# Fitting a minibinder to a DUF4142 domain

An aspartate on a loop is the landmark of this site, a negative charge set among helices that offer a mixture of polar and hydrophobic side chains. The target is a DUF4142 domain-containing protein from an Acetobacteraceae bacterium, and its partner is an 82-residue minibinder. All complexes described here are computer models, and all binding outcomes are predictions drawn from them, not measurements.

Target sequence: MRTTALLAGAIAASLAASAHAQNAPDRNAQSQGAPPAATGRTEESARITGTAGERAEVLKAPEFARLAATGGMFEIQSGRLALDRTQRQELRDFARQMVNDHTRSLDQLRGMMQRDAALHGVQMPQDLDPQRQRWMTQLHAASGKDFDDPYIQSQREALLIEVDMFRNYAEAGDNAQLKQWAGRMLPVLRQQLEKIQSIRPT

Starting binder sequence: MKAKLSFEDVVEIYKKRGPYGNGPTSWLYEVADYVKKQGASKEEAVKFLESFYPFAKKNYPSFSSNEAAEQAFEQVKKILES

At the outset, a binder loop places Y20 against the target's I76, T103, L106, D107 and M124. The binder's second helix reaches target Q133 and H140, while binder N66 hydrogen-bonds to the loop aspartate, D127. Each round alters the best design so far and is compared with it.

## Round 1: T25S and Q75R

If we introduce T25S and Q75R, the prediction is steady binding. In a shifted pose, the serine in the binder's second helix keeps the threonine's hydrogen bond to target Q133 and adds bonds to D127. In the fourth helix, the arginine lies against target T137, which the glutamine only grazes. The added contacts bring no net benefit, and the starting design stays.

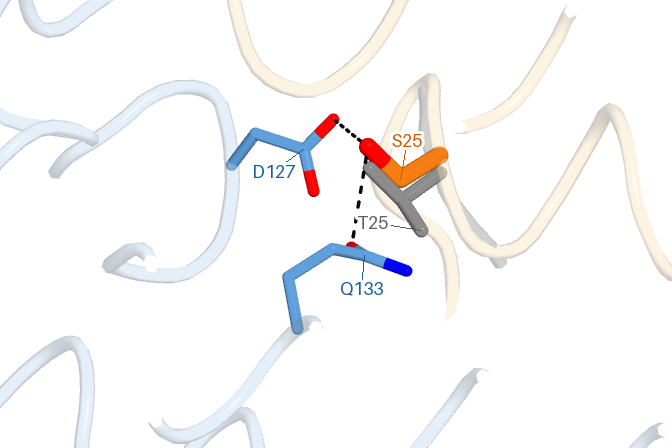
T25S beside target D127 and Q133, with the old binder laid onto the new pose, the old side chain gray, the new one orange and target residues blue. Dashes in these pictures mark polar contacts in a single prediction; the text follows the consensus of the predictions, so the two can differ.

## Round 2: T25S and S26D

The paired changes T25S and S26D in the binder leave predicted binding about as it is. S25 preserves the hydrogen bond to target Q133. Next door, the aspartate forms one with target H140, which the original serine scarcely reaches. A new hydrogen bond may only repay the cost of taking its partners out of water. Neither change is kept.

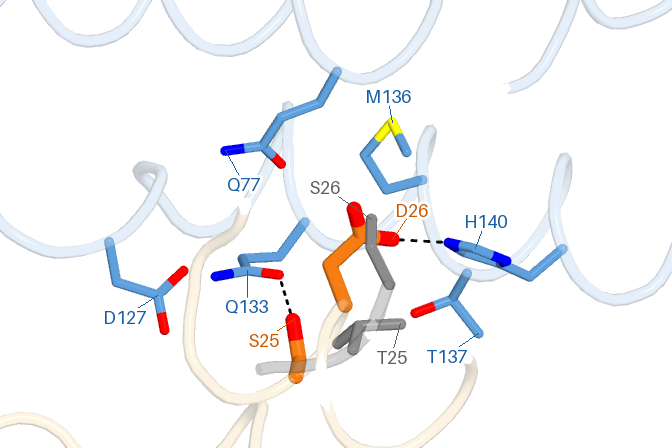
T25S and S26D with target Q77, D127, Q133 and H140.

## Round 3: G21L and L80I

There is reason to expect that G21L and L80I make binding stronger. The binder's loop glycine makes little contact with the target, whereas leucine rests against Q77 and R80, whose long side chains offer nonpolar surface beneath their polar tips.

Binder position 80, in the fourth helix, has no lasting target contact in either form, although neighboring I79 now meets target H140. Filling the space at position 21 is the more direct explanation, but the two changes are not separated. Both are carried forward.

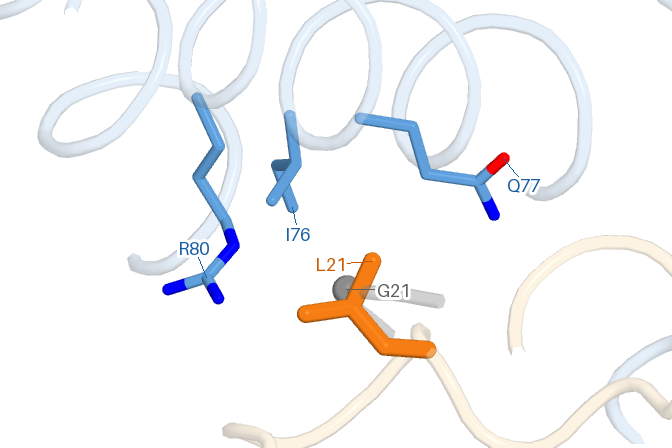
G21L with target I76, Q77 and R80.

## Round 4: Y20H and D33V

Assuming the binder acquires Y20H and D33V, the complex is predicted to be far less stable. The loop tyrosine lies against target I76, L106, D107 and M124 and hydrogen-bonds to D107 and the nearby backbone. Histidine is shorter and probably cannot do both jobs. In the second helix, valine also removes the charge that pairs D33 with target R85. No reliable pose emerges, either change could contribute, and both are dropped.

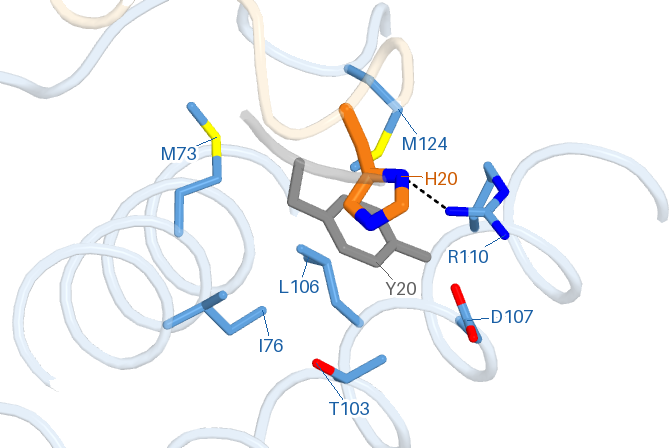
Y20H with target I76, L106, D107, M124 and their neighbors.

## Round 5: Y20S and I79R

The binder is altered by Y20S and I79R, and its predicted grip is greatly loosened. Serine retains a hydroxyl but lacks the ring that fills the space and carries that hydroxyl to the target's L106 and D107. Arginine puts a charge where binder I79 rests on target H140 and A141. The model settles on no dependable arrangement, so the cause is uncertain, though loss of the tyrosine is shared with round 4. The pair is set aside.

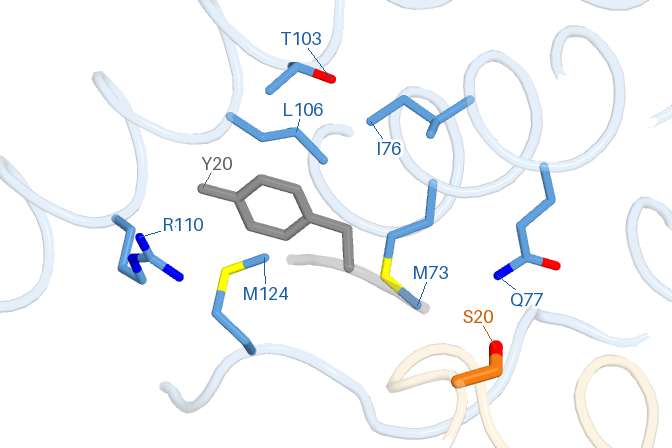
Y20S laid onto the earlier pose, among target residues including I76, T103, L106 and M124.

## Round 6: K37N

Provided K37N is present, the binder's hold is expected to loosen. K37, in the binder's second helix, forms a salt bridge with target D84, which the shorter, neutral asparagine cannot reproduce. Losing that attraction is a plausible cause, although the variant yields no trustworthy pose to inspect. The lysine stays.

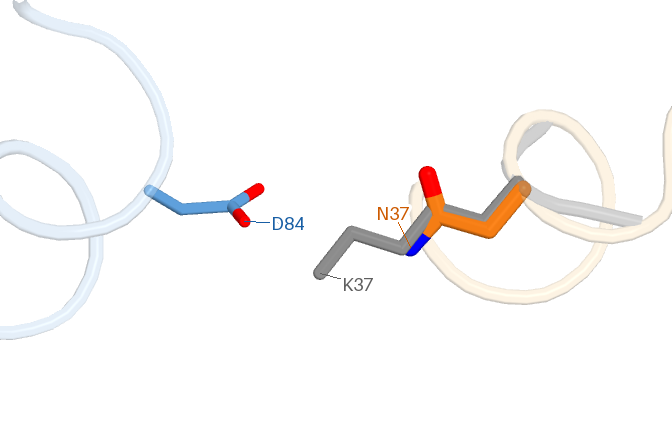
K37N laid onto the earlier pose beside target D84.

## Round 7: G23T

If we introduce G23T, the model predicts tighter binding. This loop glycine only brushes target Q126 and D127. Threonine hydrogen-bonds to target Q77 and sits against D127, linking a helix and the loop of the site. The pose shifts, and binder Y20 regains a hydrogen bond to target R110 that it had in the starting design.

A small side chain with both a hydroxyl and a methyl seems well matched to this polar gap, and it may also steady the binder's loop. G23T joins the best design so far.

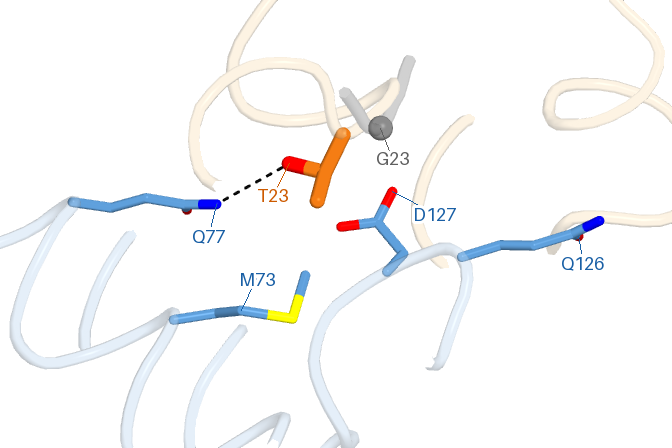
G23T with target M73, Q77, Q126 and D127.

## Round 8: P19K and Y20R

The adjacent loop changes P19K and Y20R in the binder sharply weaken predicted binding. P19 is only lightly in touch with target R110, and lysine would bring a like charge near it. Arginine might pair with target D107, but it is a poor substitute for a ring lying against M73, I76 and L106. With no reliable pose, these remain inferences. Neither change is retained.

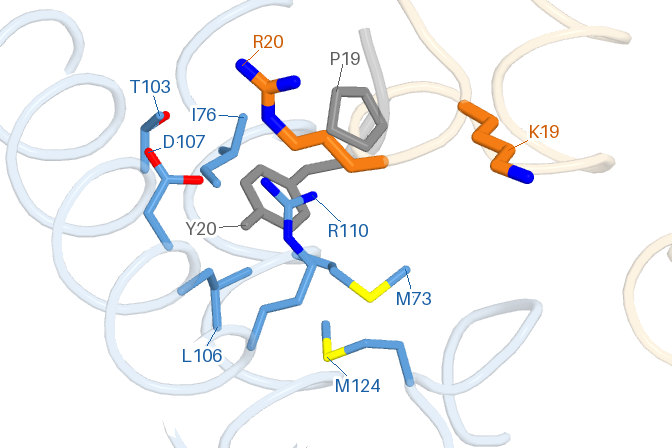
P19K and Y20R laid onto the earlier pose, with target residues including I76, L106, D107 and R110.

## Round 9: P24N and I79V

There is reason to expect that P24N and I79V make binding weaker. In the binder's second helix, asparagine keeps the proline's contact with target D127 and adds hydrogen bonds to D127 and the backbone of Q126. The pose shifts, however, and binder T25 loses its own bonds to D127. The shorter valine at 79 all but leaves target H140.

The new bonds thus come at the expense of existing ones, and losing proline's rigidity may add to the cost. Both changes are discarded.

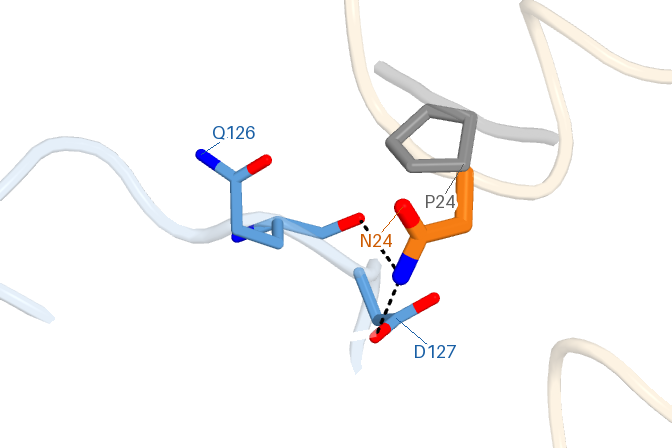
P24N with target Q126 and D127.

## Round 10: L21D and T25S

Assuming the binder acquires L21D and T25S, the modeled complex is more stable. Aspartate keeps the leucine's contacts with target I76, Q77 and R80 and adds a salt bridge to R80. Serine maintains the hydrogen bonds to target D127 but gives up the threonine's packing and its bond to Q133. In the adjusted pose, binder Y29 gains contact with target M136 and T137.

The charge pair is an appealing explanation, since earlier pairs containing T25S bring no gain, but neither change is tested alone. Both are carried forward.

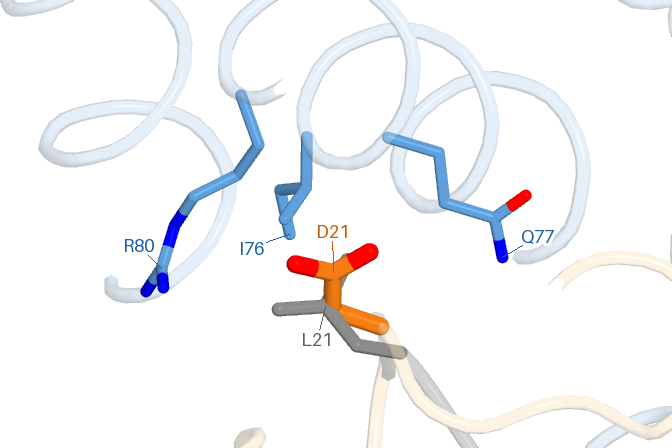
L21D with target I76, Q77 and R80.

## Round 11: Y29F

The binder is altered by Y29F, and its predicted grip stays much as it was. In the second helix, Y29 covers target M136, T137 and H140 and hydrogen-bonds to T137. Phenylalanine loses that bond and the M136 contact but still lies on T137 and H140. The hydroxyl appears dispensable here. With nothing gained, the tyrosine remains.

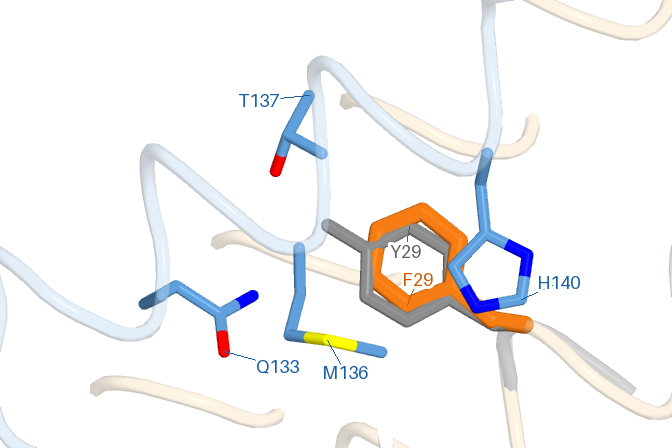
Y29F with target Q133, M136, T137 and H140.

## Round 12: Y29F and Q75L

Provided Y29F and Q75L are present, the binder's hold is predicted to loosen. The pose shifts, leaving F29 against target H140 alone. Leucine at 75 touches target T137 as glutamine does, while binder A68 loses its backbone hydrogen bond to target Q133. Because Y29F alone is neutral, suspicion falls on the leucine or on the combination. The pair is not kept.

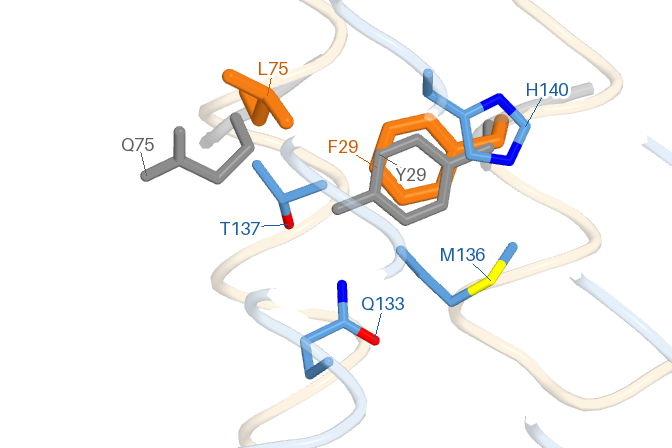
Y29F and Q75L with target Q133, M136, T137 and H140.

## Round 13: Y29F and A68S

If we introduce Y29F and A68S, computed binding holds steady. In a shifted pose, F29 spreads over target Q133, M136, T137 and H140. The serine in the binder's fourth helix keeps the alanine's contacts with target D127 and Q133 and adds a hydrogen bond to the backbone of L128. The hydroxyl fits without an evident advantage, so the best design so far stands.

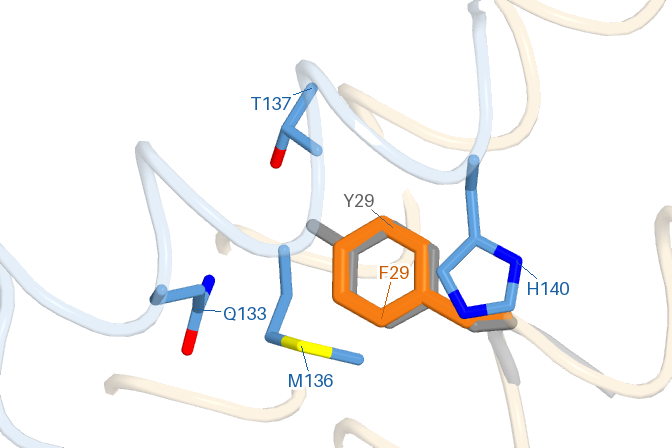
Y29F with target Q133, M136, T137 and H140, the old binder laid onto the new pose.

## Round 14: D21Y and S62E

The loop changes D21Y and S62E in the binder weaken predicted binding. Tyrosine still touches target Q77 and R80 but gives up the salt bridge and the contact with I76. Glutamate reaches target Q126, which the serine hardly does. As the pose moves, binder Y29 slips off target M136 and T137. A bulky neutral ring may suit position 21 less than a compact acid, though S62E could share the responsibility. Both are dropped.

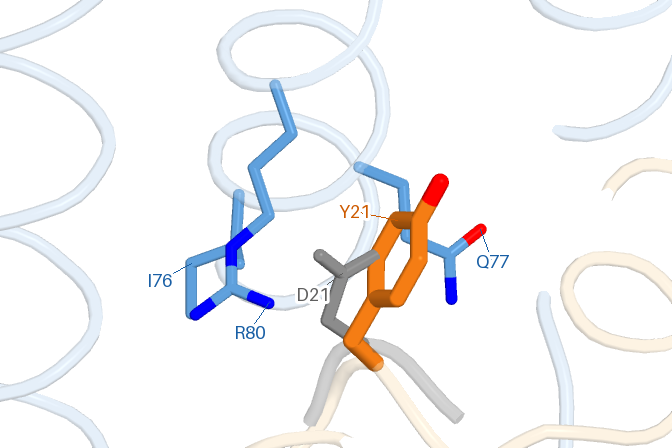
D21Y with target I76, Q77 and R80.

## Round 15: S25R and N66T

There is reason to expect that S25R and N66T make binding much weaker. Arginine replaces the serine's hydrogen bonds to target D127 with a salt bridge, and threonine loses the bond that the binder's loop residue N66 makes to the same aspartate. The pose shifts, stripping binder T23 of its bonds to target Q77 and D127 and pulling binder Y20 off target M73.

A large side chain at 25 probably disrupts this close polar network despite its complementary charge, although its effect is not isolated. Neither change is retained.

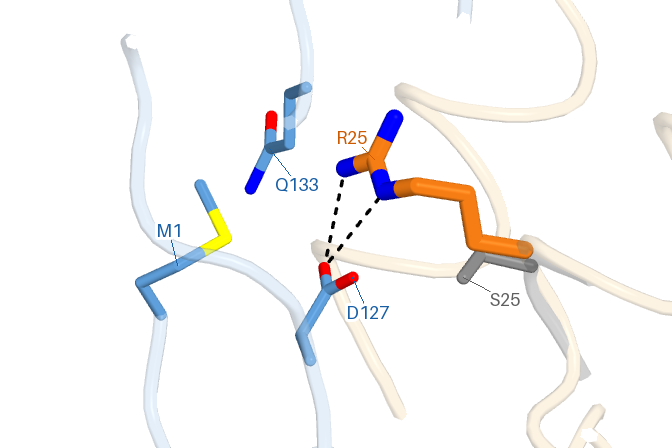
S25R with target D127 and Q133, the old binder laid onto the new pose.

## Round 16: Y29F and N66L

Assuming the binder acquires Y29F and N66L, the complex is predicted to be about as stable as before. The pose shifts, but F29 still covers target M136, T137 and H140. Leucine at 66 forfeits the hydrogen bond to target D127 and only skims the loop. That bond therefore seems expendable, which points toward S25R as the main trouble in round 15. The best design so far is unchanged.

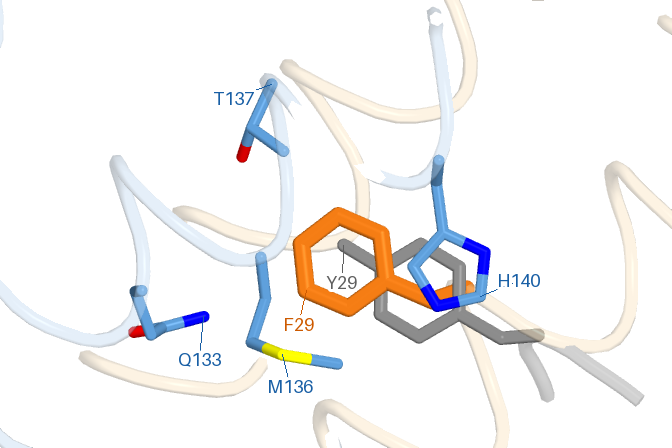
Y29F with target Q133, M136, T137 and H140.

## Round 17: Q75L

The binder is altered by Q75L alone, and its modeled grip is loosened. Both side chains touch target T137, but the pose shifts and binder I79 loses contact with target H140. The contacts do not fully explain the decline. Since arginine is tolerated in round 1, position 75 may prefer a long side chain with a polar end. The glutamine stays.

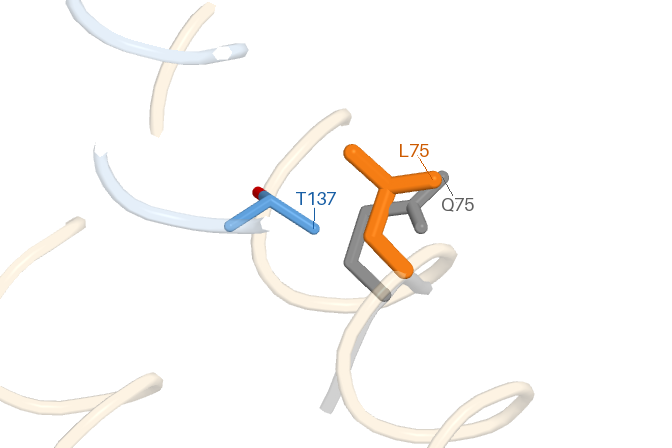
Q75L beside target T137.

## Round 18: Y29L

Provided Y29L is present, the binder's hold is expected to stay about the same. Leucine covers target M136, T137 and H140 without the tyrosine's hydrogen bond, suggesting that hydrophobic bulk suffices. The pose shifts, and binder A68 trades its hydrogen bond to target Q133 for packing. Binder I79 again leaves target H140, so that loss alone is unlikely to explain round 17. The change is not adopted.

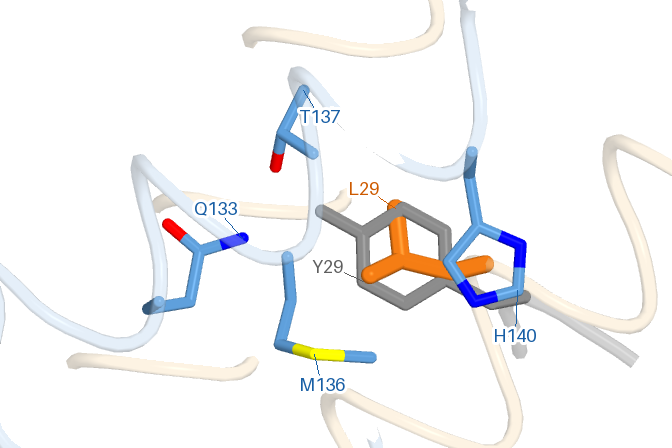
Y29L with target Q133, M136, T137 and H140.

## What the target wants

The best design overall comes from round 10 and differs from the start by G21D, G23T, T25S and L80I. It is predicted to bind far better, and its interface is modeled with confidence.

Final binder sequence: MKAKLSFEDVVEIYKKRGPYDNTPSSWLYEVADYVKKQGASKEEAVKFLESFYPFAKKNYPSFSSNEAAEQAFEQVKKIIES

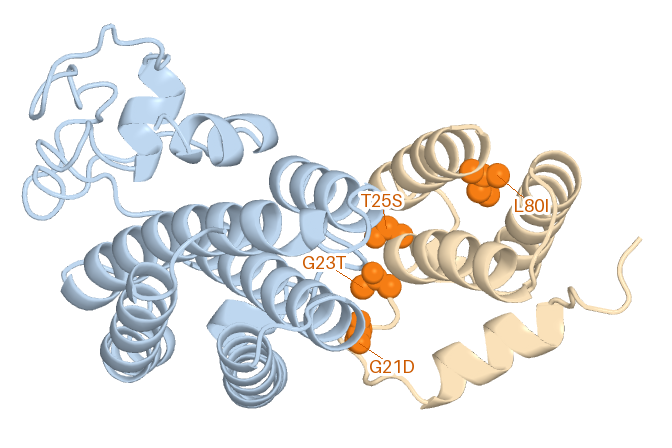
The whole final complex, with the target pale blue, the binder pale orange and side chains that differ from the start as orange spheres.

The predictions favor tyrosine at binder position 20, with its ring among target M73, I76, L106 and M124 and its hydroxyl near D107. Every variant replacing it fares far worse, though each carries a second change. They also favor a compact acid at 21 facing target R80, threonine at 23 bridging target Q77 and D127, and a small hydroxyl-bearing residue at 25 beside D127.

On the neighboring target helix, M136, T137 and H140 accept tyrosine, phenylalanine or leucine from binder position 29. Glutamine at binder position 75 and lysine at 37 are worth keeping, although the lysine's salt bridge is not an established contact in the final model. Binder positions 66 and 68 allow some variation.

The predictions argue against leucine at 75 and asparagine at 37 and, less directly, against bulky residues at 21 or 25 and the joint replacement of P24 and I79. An added hydrogen bond or salt bridge appears to help only when the surrounding network largely survives it.